# Reading a Protein Surface Through an Antibody's Loops

The target is a DUF4440 domain-containing protein from a Verrucomicrobiota bacterium. The binder is an antibody Fv, a heavy chain (H:) paired with a light chain (L:). Everything here, structures and outcomes alike, is computed; nothing has been measured.

Target sequence: MTGDIVFTEFKIDDLQVRLCGDTGIVVGQGTIRAHEGKQNLLGGKFVWTDTFIKQDGAWKVVASQVTPVLNK

Starting design, heavy then light chain: VH: QVHLQQSGAELLRPGTSVKMSCKASGYDIKKYFTGWTKQRPGHGLEWIGDIFPAIDMPNYNEKFKGKATLTADKSSSTAYMQFSSLTSEDSAIYYCARTMFFFRSLYFMDYWGQGTSVTVSS VL: DIILTQDELSNPVTSGESVSISCRSSKSQLDTQGHYYINWFLQRPGQSPQLLIYLNKYLFSGVSDRFSGSGSGTDFTLEISRVKAEDVGVYYCQQTLEPPYTFGGGTKLEIK

Structure prediction before any mutation:
């Protein structure tokens, strides 16, 4: 049985950006909180990297990785 | 509170240019894209493009390349859109919106400005 | 460009009933690794659009759980349960599978 998952917080805590020619790299840190129905799901911090390239005058994401921050 | 305040209505002649503004408050404009849309009565919504101010990275719908220019001033937390060579087809309401784009696949325009009405006399 | 088609609702909706709003895509999303890149917006009369649902099924913060999204492939649906007067307006779907990130033509919801 599945209910709708609702994100109650979706927030960028830190962001670093690096340009190398037609390649852009974004490294970020964020916080997600979510619930399903009335029950809170495990929230937490995550880090991600998105790699963009500029093609045909537009930036497109060509690689992406998300890693939860686990430290309990 | 996240808020986007757009510049006031414009009445313009064909062949001129307009530059409209979108001032962000309640968030760091450098952490988000700012997306832009066009809405004409009876034509729905059109995505014009977006800009990532942290690196001055604009992206355009091919339809609006050469027509629209997207910029941002991080120190004033303001995004701008300039339209050139105005025609009556450019008469519309233009919206800016805070836009999340990350995880390769998450692209959504969560908070919108109130819109800037542009009227090009013919 | 990906074209999104939204059908008109044939009649005003009775308050308290449920309604389904459709969005059909000219390009299938089955090849998107199980993710469906459809957002839903409500534009109330005289207001700017507001985000309701992103990635087809996730409710945006502060949006009533009377709204839900479903669908796959080319066919997507926004469900509104227990329709209220505050739900009146035009509903737009938007695809974010690939730029340009196009919108559907809108579906007007009226309450009798």
């Amino acid at each position: 049985m599945t209910g709708d998952i609702v994100f109650t917080e979706f927030k960028i805590d830190d962001l670093q950006v690096r340009l190398c020619g037609d390649t852009g790299i974004v490294v970020g840190q964020g916080t997600i909180r979510a619930h399903e129905g009335k029950q809170n799901l495990l929230g937490g911090k995550f880090v991600w990297t998105d790699t963009f390239i500029k093609q045909d005058g537009a930036w497109k994401v060509v690689a992406s990785q998300v890693t939860p921050v686990l430290n309990k | 509170q996240v808020h986007l305040q757009q510049s006031g209505a414009e009445l313009l002649r064909p062949g001129t240019s307009v530059k409209m503004s979108c001032k962000a408050s309640g968030y760091d404009i450098k952490k988000y894209f700012t997306g832009w849309t066009k809405q004409r009565p009876g034509h729905g919504l059109e995505w014009i493009g977006d800009i990532f101010p942290a690196i001055d990275m604009p992206n355009y719908n091919e339809k609006f390349k050469g027509k629209a220019t997207l910029t941002a001033d991080k120190s004033s937390s303001t995004a701008y859109m300039q339209f050139s060579s105005l025609t009556s087809e450019d008469s519309a309401i233009y919206y800016c919106a805070r836009t999340m784009f990350f995880f390769r696949s998450l692209y959504f325009m969560d908070y919108w400005g109130q819109g800037t009405s542009v009227t090009v006399s013919s | 460009d990906i074209i999104l088609t939204q059908d008109e609702l044939s009649n005003p909706v009775t308050s308290g009933e449920s309604v389904s709003i459709s969005c059909r895509s000219s390009k299938s999303q089955l090849d998107t690794q199980g993710h469906y890149y459809i957002n839903w917006f409500l534009q109330r009369p005289g207001q700017s659009p507001q985000l309701l649902i992103y990635l087809n099924k996730y409710l945006f913060s502060g949006v009533s759980d009377r709204f839900s999204g479903s669908g796959s492939g080319t066919d997507f649906t926004l469900e509104i349960s227990r329709v209220k007067a505050e739900d009146v307006g035009v509903y737009y779907c938007q695809q974010t599978l690939e730029p340009p990130y196009t919108f559907g033509g809108g579906t007007k919801l009226e309450i009798k």

The modelled site lies mostly on strands. It is rich in greasy and aromatic side chains, such as Ile5, Phe7, Phe10, Ile12, Phe46, Trp48 and Phe52, with acidic Asp4, Asp13, Asp14 and Asp50 among them. Residues without a prefix belong to the target; numbers run sequentially along each chain. Each candidate is compared with the baseline, the best design so far. The starting design has no trusted placement on the target, so its contacts are unknown.

## 1. H:R104Y

H:Arg104 sits in the third heavy loop, and what it touches is unknown. What happens when its long, charged side chain becomes an aromatic ring with a hydroxyl?

Prediction: the candidate scores level with the baseline, which stays as it is. The new pose is no more trustworthy than the old, so the contacts offer no explanation.

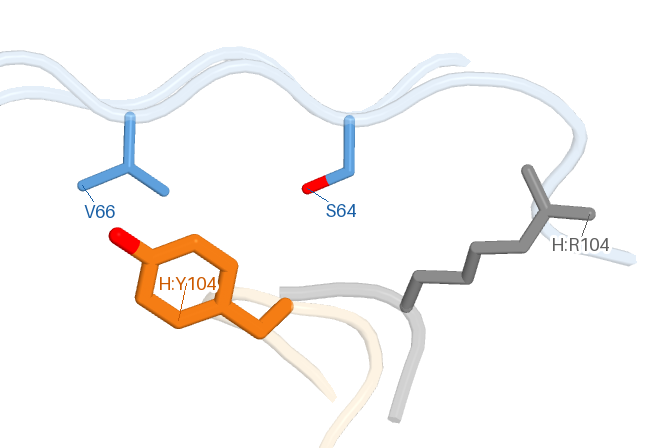
Close-up of H:R104Y, old side chain gray, new one orange and target residues blue, with Ser64 and Val66 drawn. In every panel, a dashed line is a polar contact in that particular model; a bond that most other predictions lack is treated as absent in the text.

## 2. H:M57V and H:F103Y

Two swaps arrive together: H:Met57 in the second heavy loop becomes a shorter valine, and H:Phe103 in the third gains a hydroxyl. Neither old residue has a known contact. Does the pair help?

Prediction: this candidate scores below the baseline, and both swaps are dropped. With no reliable pose and no separate test, the blame can't be divided.

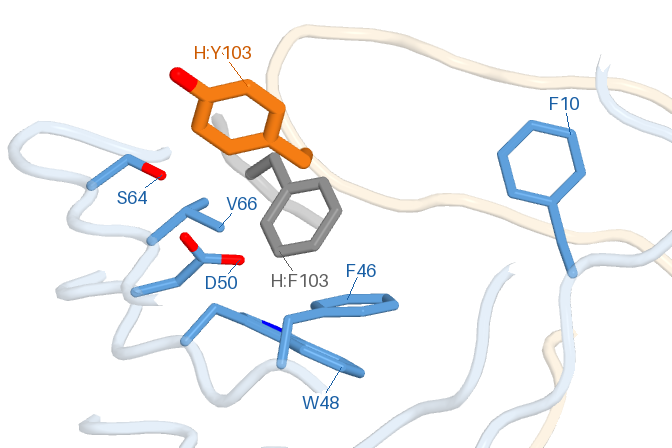
Close-up of H:F103Y, with Phe10, Phe46, Trp48, Asp50, Ser64 and Val66 among the target residues drawn.

## 3. L:S61N

Now the second light loop. L:Ser61 is small and polar, its contacts still unresolved. Does a larger polar side chain, asparagine, change anything?

Prediction: no real difference; the candidate scores level with the baseline, which is kept. The placement remains uncertain, and no contact can be read from it.

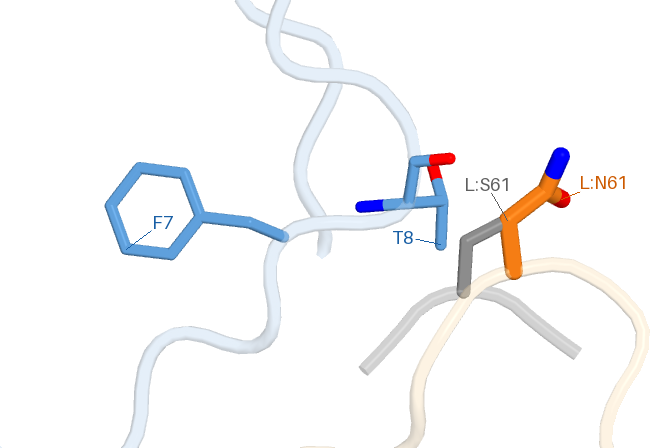
Close-up of L:S61N, with target residues Phe7 and Thr8 drawn.

## 4. H:F102R and L:K57N

H:Phe102, in the third heavy loop, becomes a charged arginine, while L:Lys57, in the second light loop, loses its charge as asparagine. The old contacts are unknown. What does this exchange do?

Prediction: it scores below the baseline, so neither swap is carried forward. An arginine may suit a greasy surface poorly, but the pose is unsettled and the swaps are not separated.

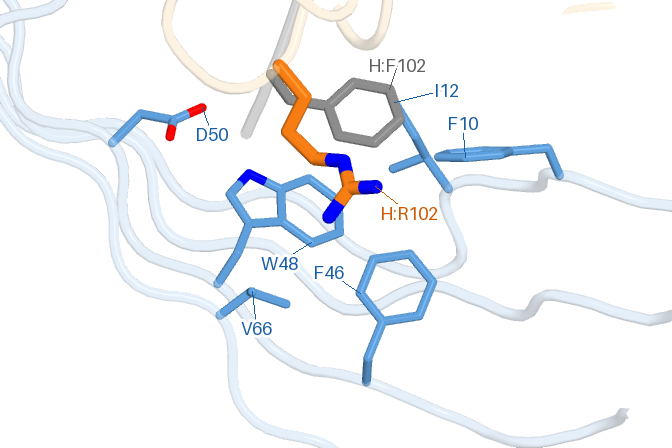
Close-up of H:F102R, with Phe10, Ile12, Phe46, Trp48, Asp50 and Val66 of the target drawn.

## 5. L:S61D

Back to L:Ser61, contacts still unknown. What if it takes a negative charge, as aspartate?

Prediction: the candidate scores level with the baseline, and the serine stays. Again there is no dependable pose from which to draw a reason.

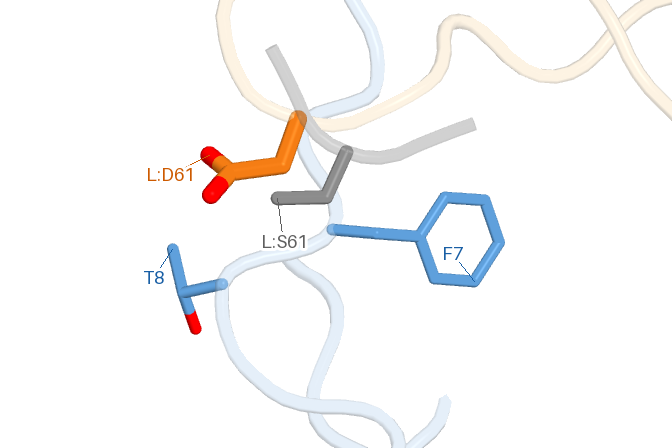
Close-up of L:S61D, with target residues Phe7 and Thr8 drawn.

## 6. H:K31L and H:F102M

H:Lys31, in the first heavy loop, becomes leucine, and H:Phe102 becomes a flexible methionine. Neither starting residue has a known contact. Do two uncharged, greasy side chains suit this site?

Prediction: the pair scores above the baseline, and both swaps are carried forward. A confident pose now appears: H:Leu31 packs against Ile12, Asp14 and Leu15, and H:Met102 against Ile12, Phe46 and Trp48. Greasy side chains meeting a largely greasy surface is a likely reason, though the two are not separated.

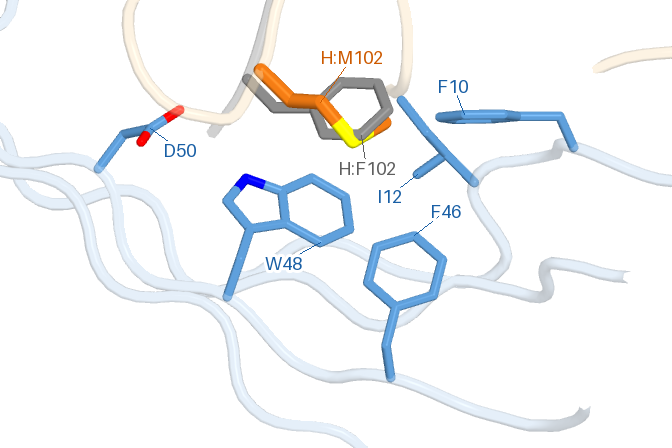
Close-up of H:F102M, with Phe10, Ile12, Phe46, Trp48 and Asp50 of the target drawn.

## 7. H:P58I and H:R104Y

In the new baseline, H:Pro58 in the second heavy loop has no steady contact, and H:Arg104 packs against Val61. Does tyrosine at 104 fare differently here, with isoleucine at 58 beside it?

Prediction: the candidate scores far above the baseline, and both swaps stay. H:Tyr104 now packs along Val61, Val62, Ala63 and Ser64, and its side chain hydrogen-bonds to the backbone of Ser64. H:Ile58 only grazes Trp59. Elsewhere, H:Phe33 reaches Phe52, H:Ala54 reaches Val17, and H:Asn59 bonds to the backbone of Trp59, while H:Met102 loses Phe46. Tyrosine's mix of ring and hydroxyl probably matters, but the pair shares the credit.

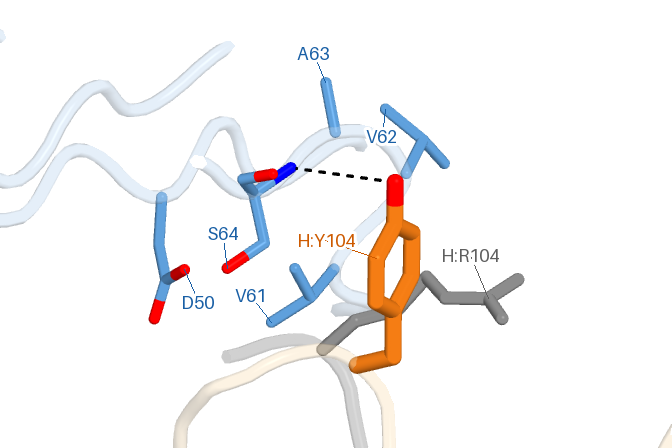
Close-up of H:R104Y, with Asp50, Val61, Val62, Ala63 and Ser64 of the target drawn.

## 8. H:F101I and H:Y104W

H:Phe101 packs against Phe52; H:Tyr104 covers Val61 through Ser64 and holds its hydrogen bond. Can isoleucine and the larger tryptophan take over?

Prediction: they score far below the baseline, which is retained. H:Ile101 has no steady contact, H:Trp104 only brushes Ser64, and H:Ala54 loses Val17. The likely cause is the lost packing and hydrogen bond, with no way to say which swap costs more.

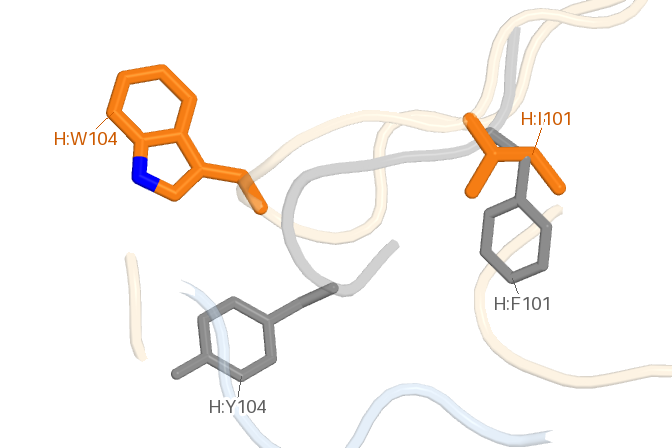
Close-up of H:Y104W and H:F101I, with no target residue close enough to be drawn.

## 9. H:F103S

H:Phe103 packs against Trp48 and Val66, while its backbone hydrogen-bonds to Asp50. How much does the ring itself contribute?

Prediction: with serine, the candidate scores far below the baseline, so phenylalanine stays. The backbone bond to Asp50 survives and a new one to Ser64 forms, yet the packing on Trp48 and Val66 disappears. A small polar side chain probably cannot replace that greasy contact.

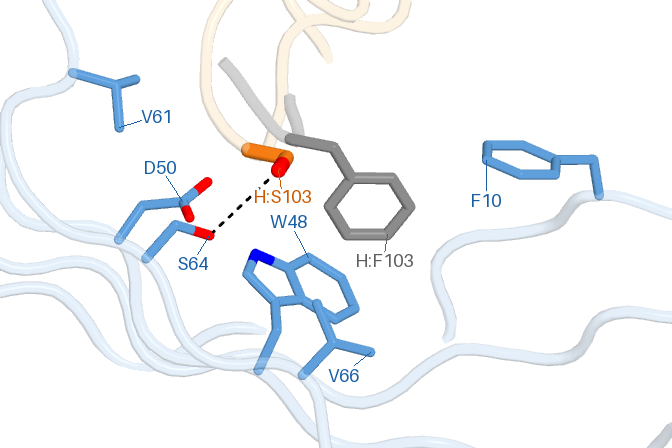
Close-up of H:F103S, with Phe10, Trp48, Asp50, Val61, Ser64 and Val66 of the target drawn.

## 10. H:L31V

H:Leu31 rests on Ile12, Asp14 and Leu15. Would valine, equally greasy but shorter, do as well?

Prediction: it scores below the baseline, and leucine remains. Valine keeps Ile12 and Leu15 but loses Asp14, even as L:Ser61 gains packing on Thr8. Reduced reach is the plausible reason.

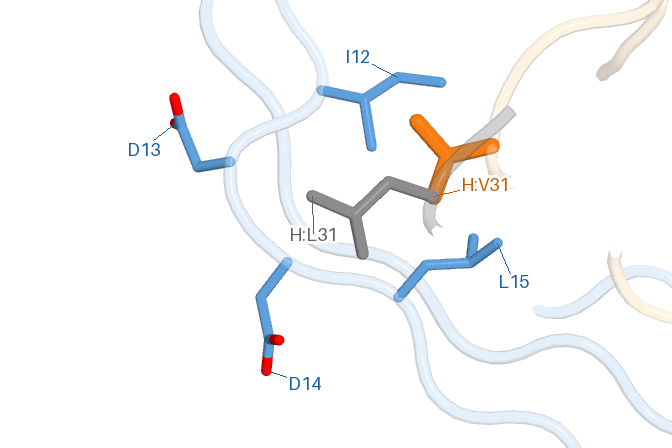
Close-up of H:L31V, with Ile12, Asp13, Asp14 and Leu15 of the target drawn.

## 11. H:I55V

In the second heavy loop, H:Ile55 packs against Val17 and Leu19. What follows from trimming it to valine?

Prediction: this candidate scores above the baseline, and the swap is carried forward. Valine keeps both contacts. H:Ala54 loses Val17, while L:Ser61 packs on Thr8 and its side chain hydrogen-bonds to that residue's backbone. The local contacts don't explain the gain; the added light-chain bond may contribute.

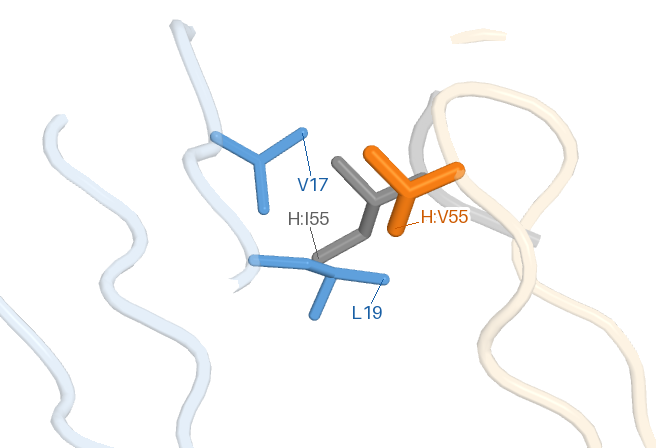
Close-up of H:I55V, with target residues Val17 and Leu19 drawn.

## 12. H:L31K and L:Y54D

H:Leu31 still packs against Ile12, Asp14 and Leu15; L:Tyr54, a framework residue, lightly touches Phe7 and Phe10. Can charged lysine and aspartate serve in their places?

Prediction: the pair scores far below the baseline, and neither is kept. H:Lys31 holds Ile12 and hydrogen-bonds to the backbone of Asp13, but L:Asp54 has no steady contact. H:Phe33 loses Phe52, H:Tyr104 loses Ala63, and H:Leu106 loses Phe10. Charge among greasy neighbors is a likely problem, though the shares are unknown.

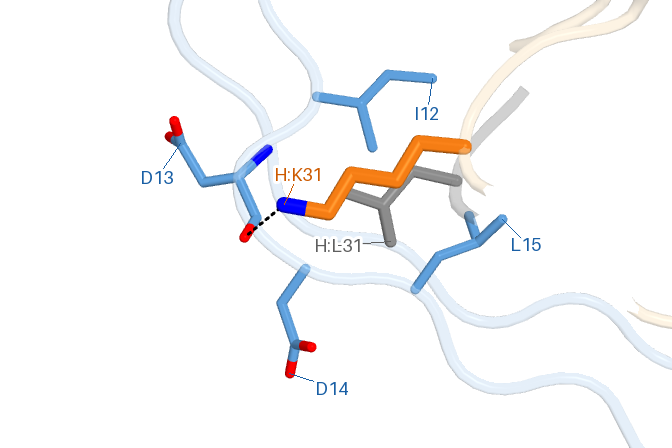
Close-up of H:L31K, with Ile12, Asp13, Asp14 and Leu15 of the target drawn.

## 13. L:Y54F

Here L:Tyr54, with its light touch on Phe7 and Phe10, changes alone, losing only its hydroxyl. Is that enough to matter?

Prediction: the candidate scores above the baseline, and phenylalanine is carried forward. It packs firmly on Phe7 and Phe10, while L:Leu59 packs on Asp4 and L:Ser68 hydrogen-bonds to it. A less polar ring probably suits these two phenylalanines better.

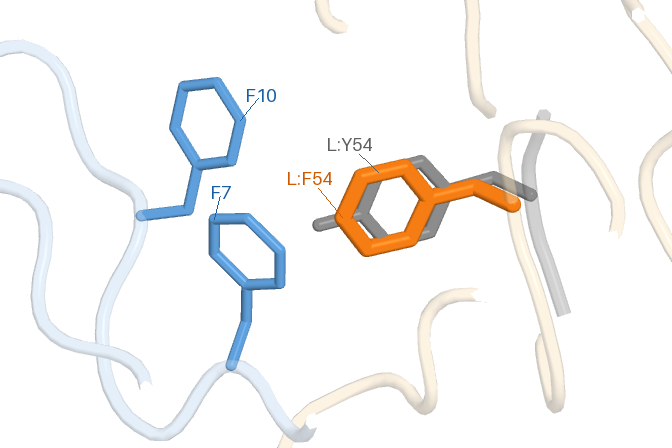
Close-up of L:Y54F, with target residues Phe7 and Phe10 drawn.

## 14. H:M102F

H:Met102 packs against Phe10, Ile12 and Trp48. Would an aromatic ring be an improvement?

Prediction: phenylalanine scores below the baseline, so methionine stays. The ring touches Ile12, Val26, Trp48 and Phe52, and H:Leu31 adds Asp13, but Phe10 is lost, as is the hydrogen bond from H:Tyr104 to the backbone of Ser64. That lost bond may outweigh the added packing.

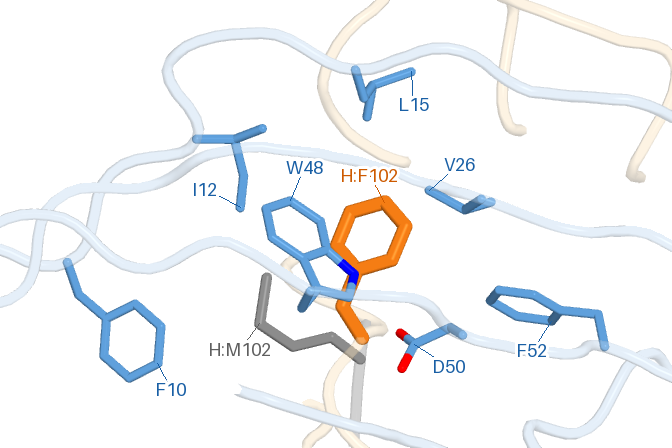
Close-up of H:M102F, with Phe10, Ile12, Leu15, Val26, Trp48, Asp50 and Phe52 of the target drawn.

## 15. H:L31Y and H:M102R

H:Leu31 packs against Ile12, Asp14 and Leu15, and H:Met102 against Phe10, Ile12 and Trp48. What if they become tyrosine and arginine together?

Prediction: the candidate scores far below the baseline, which is unchanged. The confident pose is gone, so no new contacts can be trusted. Putting arginine's charge where methionine met greasy residues may be part of the cause, but the swaps are not isolated.

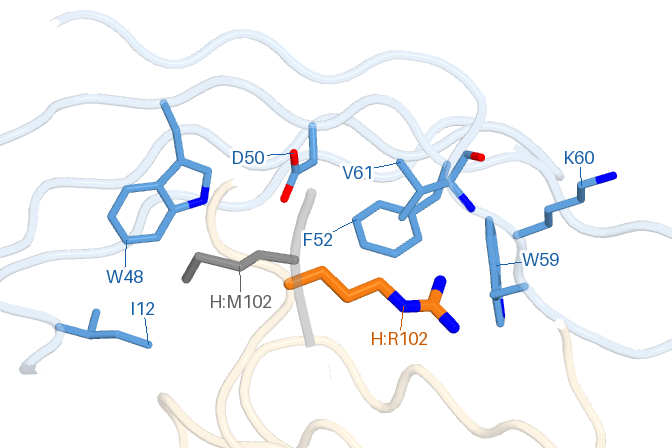
Close-up of H:M102R, with Ile12, Trp48, Asp50, Phe52, Trp59, Lys60 and Val61 of the target drawn.

## 16. H:V55Y and L:K57Y

H:Val55 packs against Val17 and Leu19, while L:Lys57 just reaches Ile5. Do two larger aromatic residues gain more?

Prediction: they score below the baseline, and both are dropped. H:Tyr55 keeps its packing and hydrogen-bonds to the backbone of Val17, L:Tyr57 packs on Met1, and H:Met57 adds Leu19. But H:Tyr104 loses its bond to Ser64, and L:Leu59 and L:Ser68 lose Asp4. Those losses may outweigh the local gains.

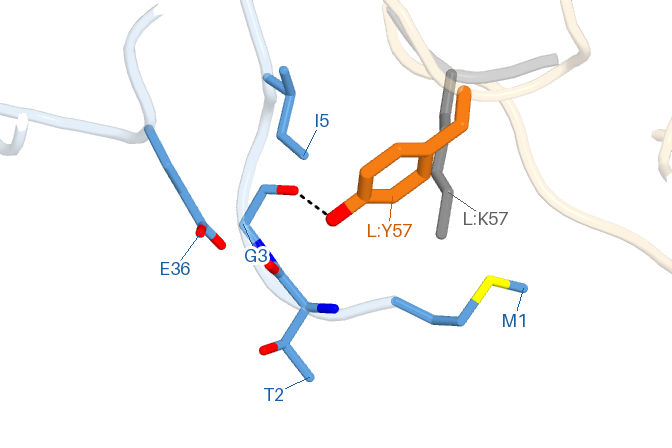
Close-up of L:K57Y, with Met1, Thr2, Gly3, Ile5 and Glu36 of the target drawn.

## The design that remains

The overall best combines H:K31L, H:I55V, H:P58I, H:F102M, H:R104Y and L:Y54F. It scores far above the starting design, with a confident predicted interface.

Final design, heavy then light chain: VH: QVHLQQSGAELLRPGTSVKMSCKASGYDIKLYFTGWTKQRPGHGLEWIGDIFPAVDMINYNEKFKGKATLTADKSSSTAYMQFSSLTSEDSAIYYCARTMFMFYSLYFMDYWGQGTSVTVSS VL: DIILTQDELSNPVTSGESVSISCRSSKSQLDTQGHYYINWFLQRPGQSPQLLIFLNKYLFSGVSDRFSGSGSGTDFTLEISRVKAEDVGVYYCQQTLEPPYTFGGGTKLEIK

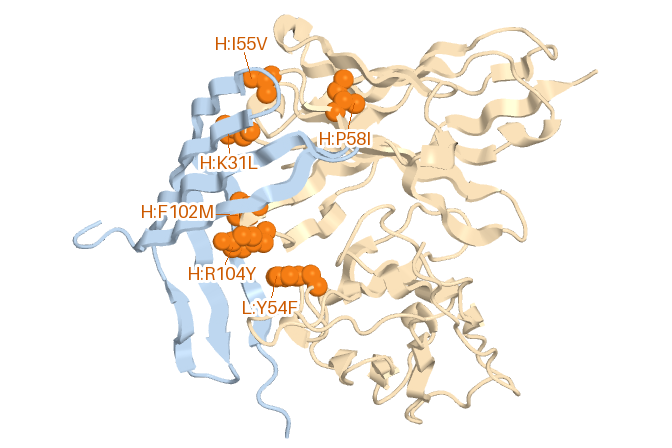
The whole final complex, target pale blue and binder pale orange, with side chains that differ from the start as orange spheres.

## What this target wants from a binder

The predictions favor a greasy heavy-chain surface with a few well-placed polar groups. At H:31, leucine is preferred: valine alone scores lower, and lysine and tyrosine appear only in losing pairs. At H:102, methionine beats phenylalanine directly, while arginine fares poorly in both pairs that include it. H:103 needs its phenylalanine, since serine alone is costly; tyrosine there was tried only in a losing pair.

H:104 favors tyrosine, which packs and hydrogen-bonds at once. Its benefit appears only alongside H:P58I, after the pose has settled, and tryptophan loses in company with another swap. At H:55, compact valine edges out isoleucine, and tyrosine brings no gain in its pair.

On the light chain, L:54 favors phenylalanine against Phe7 and Phe10; aspartate there belongs to a losing pair. L:Ser61 bonds with Phe7 and Thr8 in the final model, but its replacements were tested only before a trusted pose existed, so its importance remains open.

What to avoid, then, is charge facing the greasy patch, small polar replacements for buried-looking rings, and extra bulk that gains a contact locally while costing hydrogen bonds elsewhere.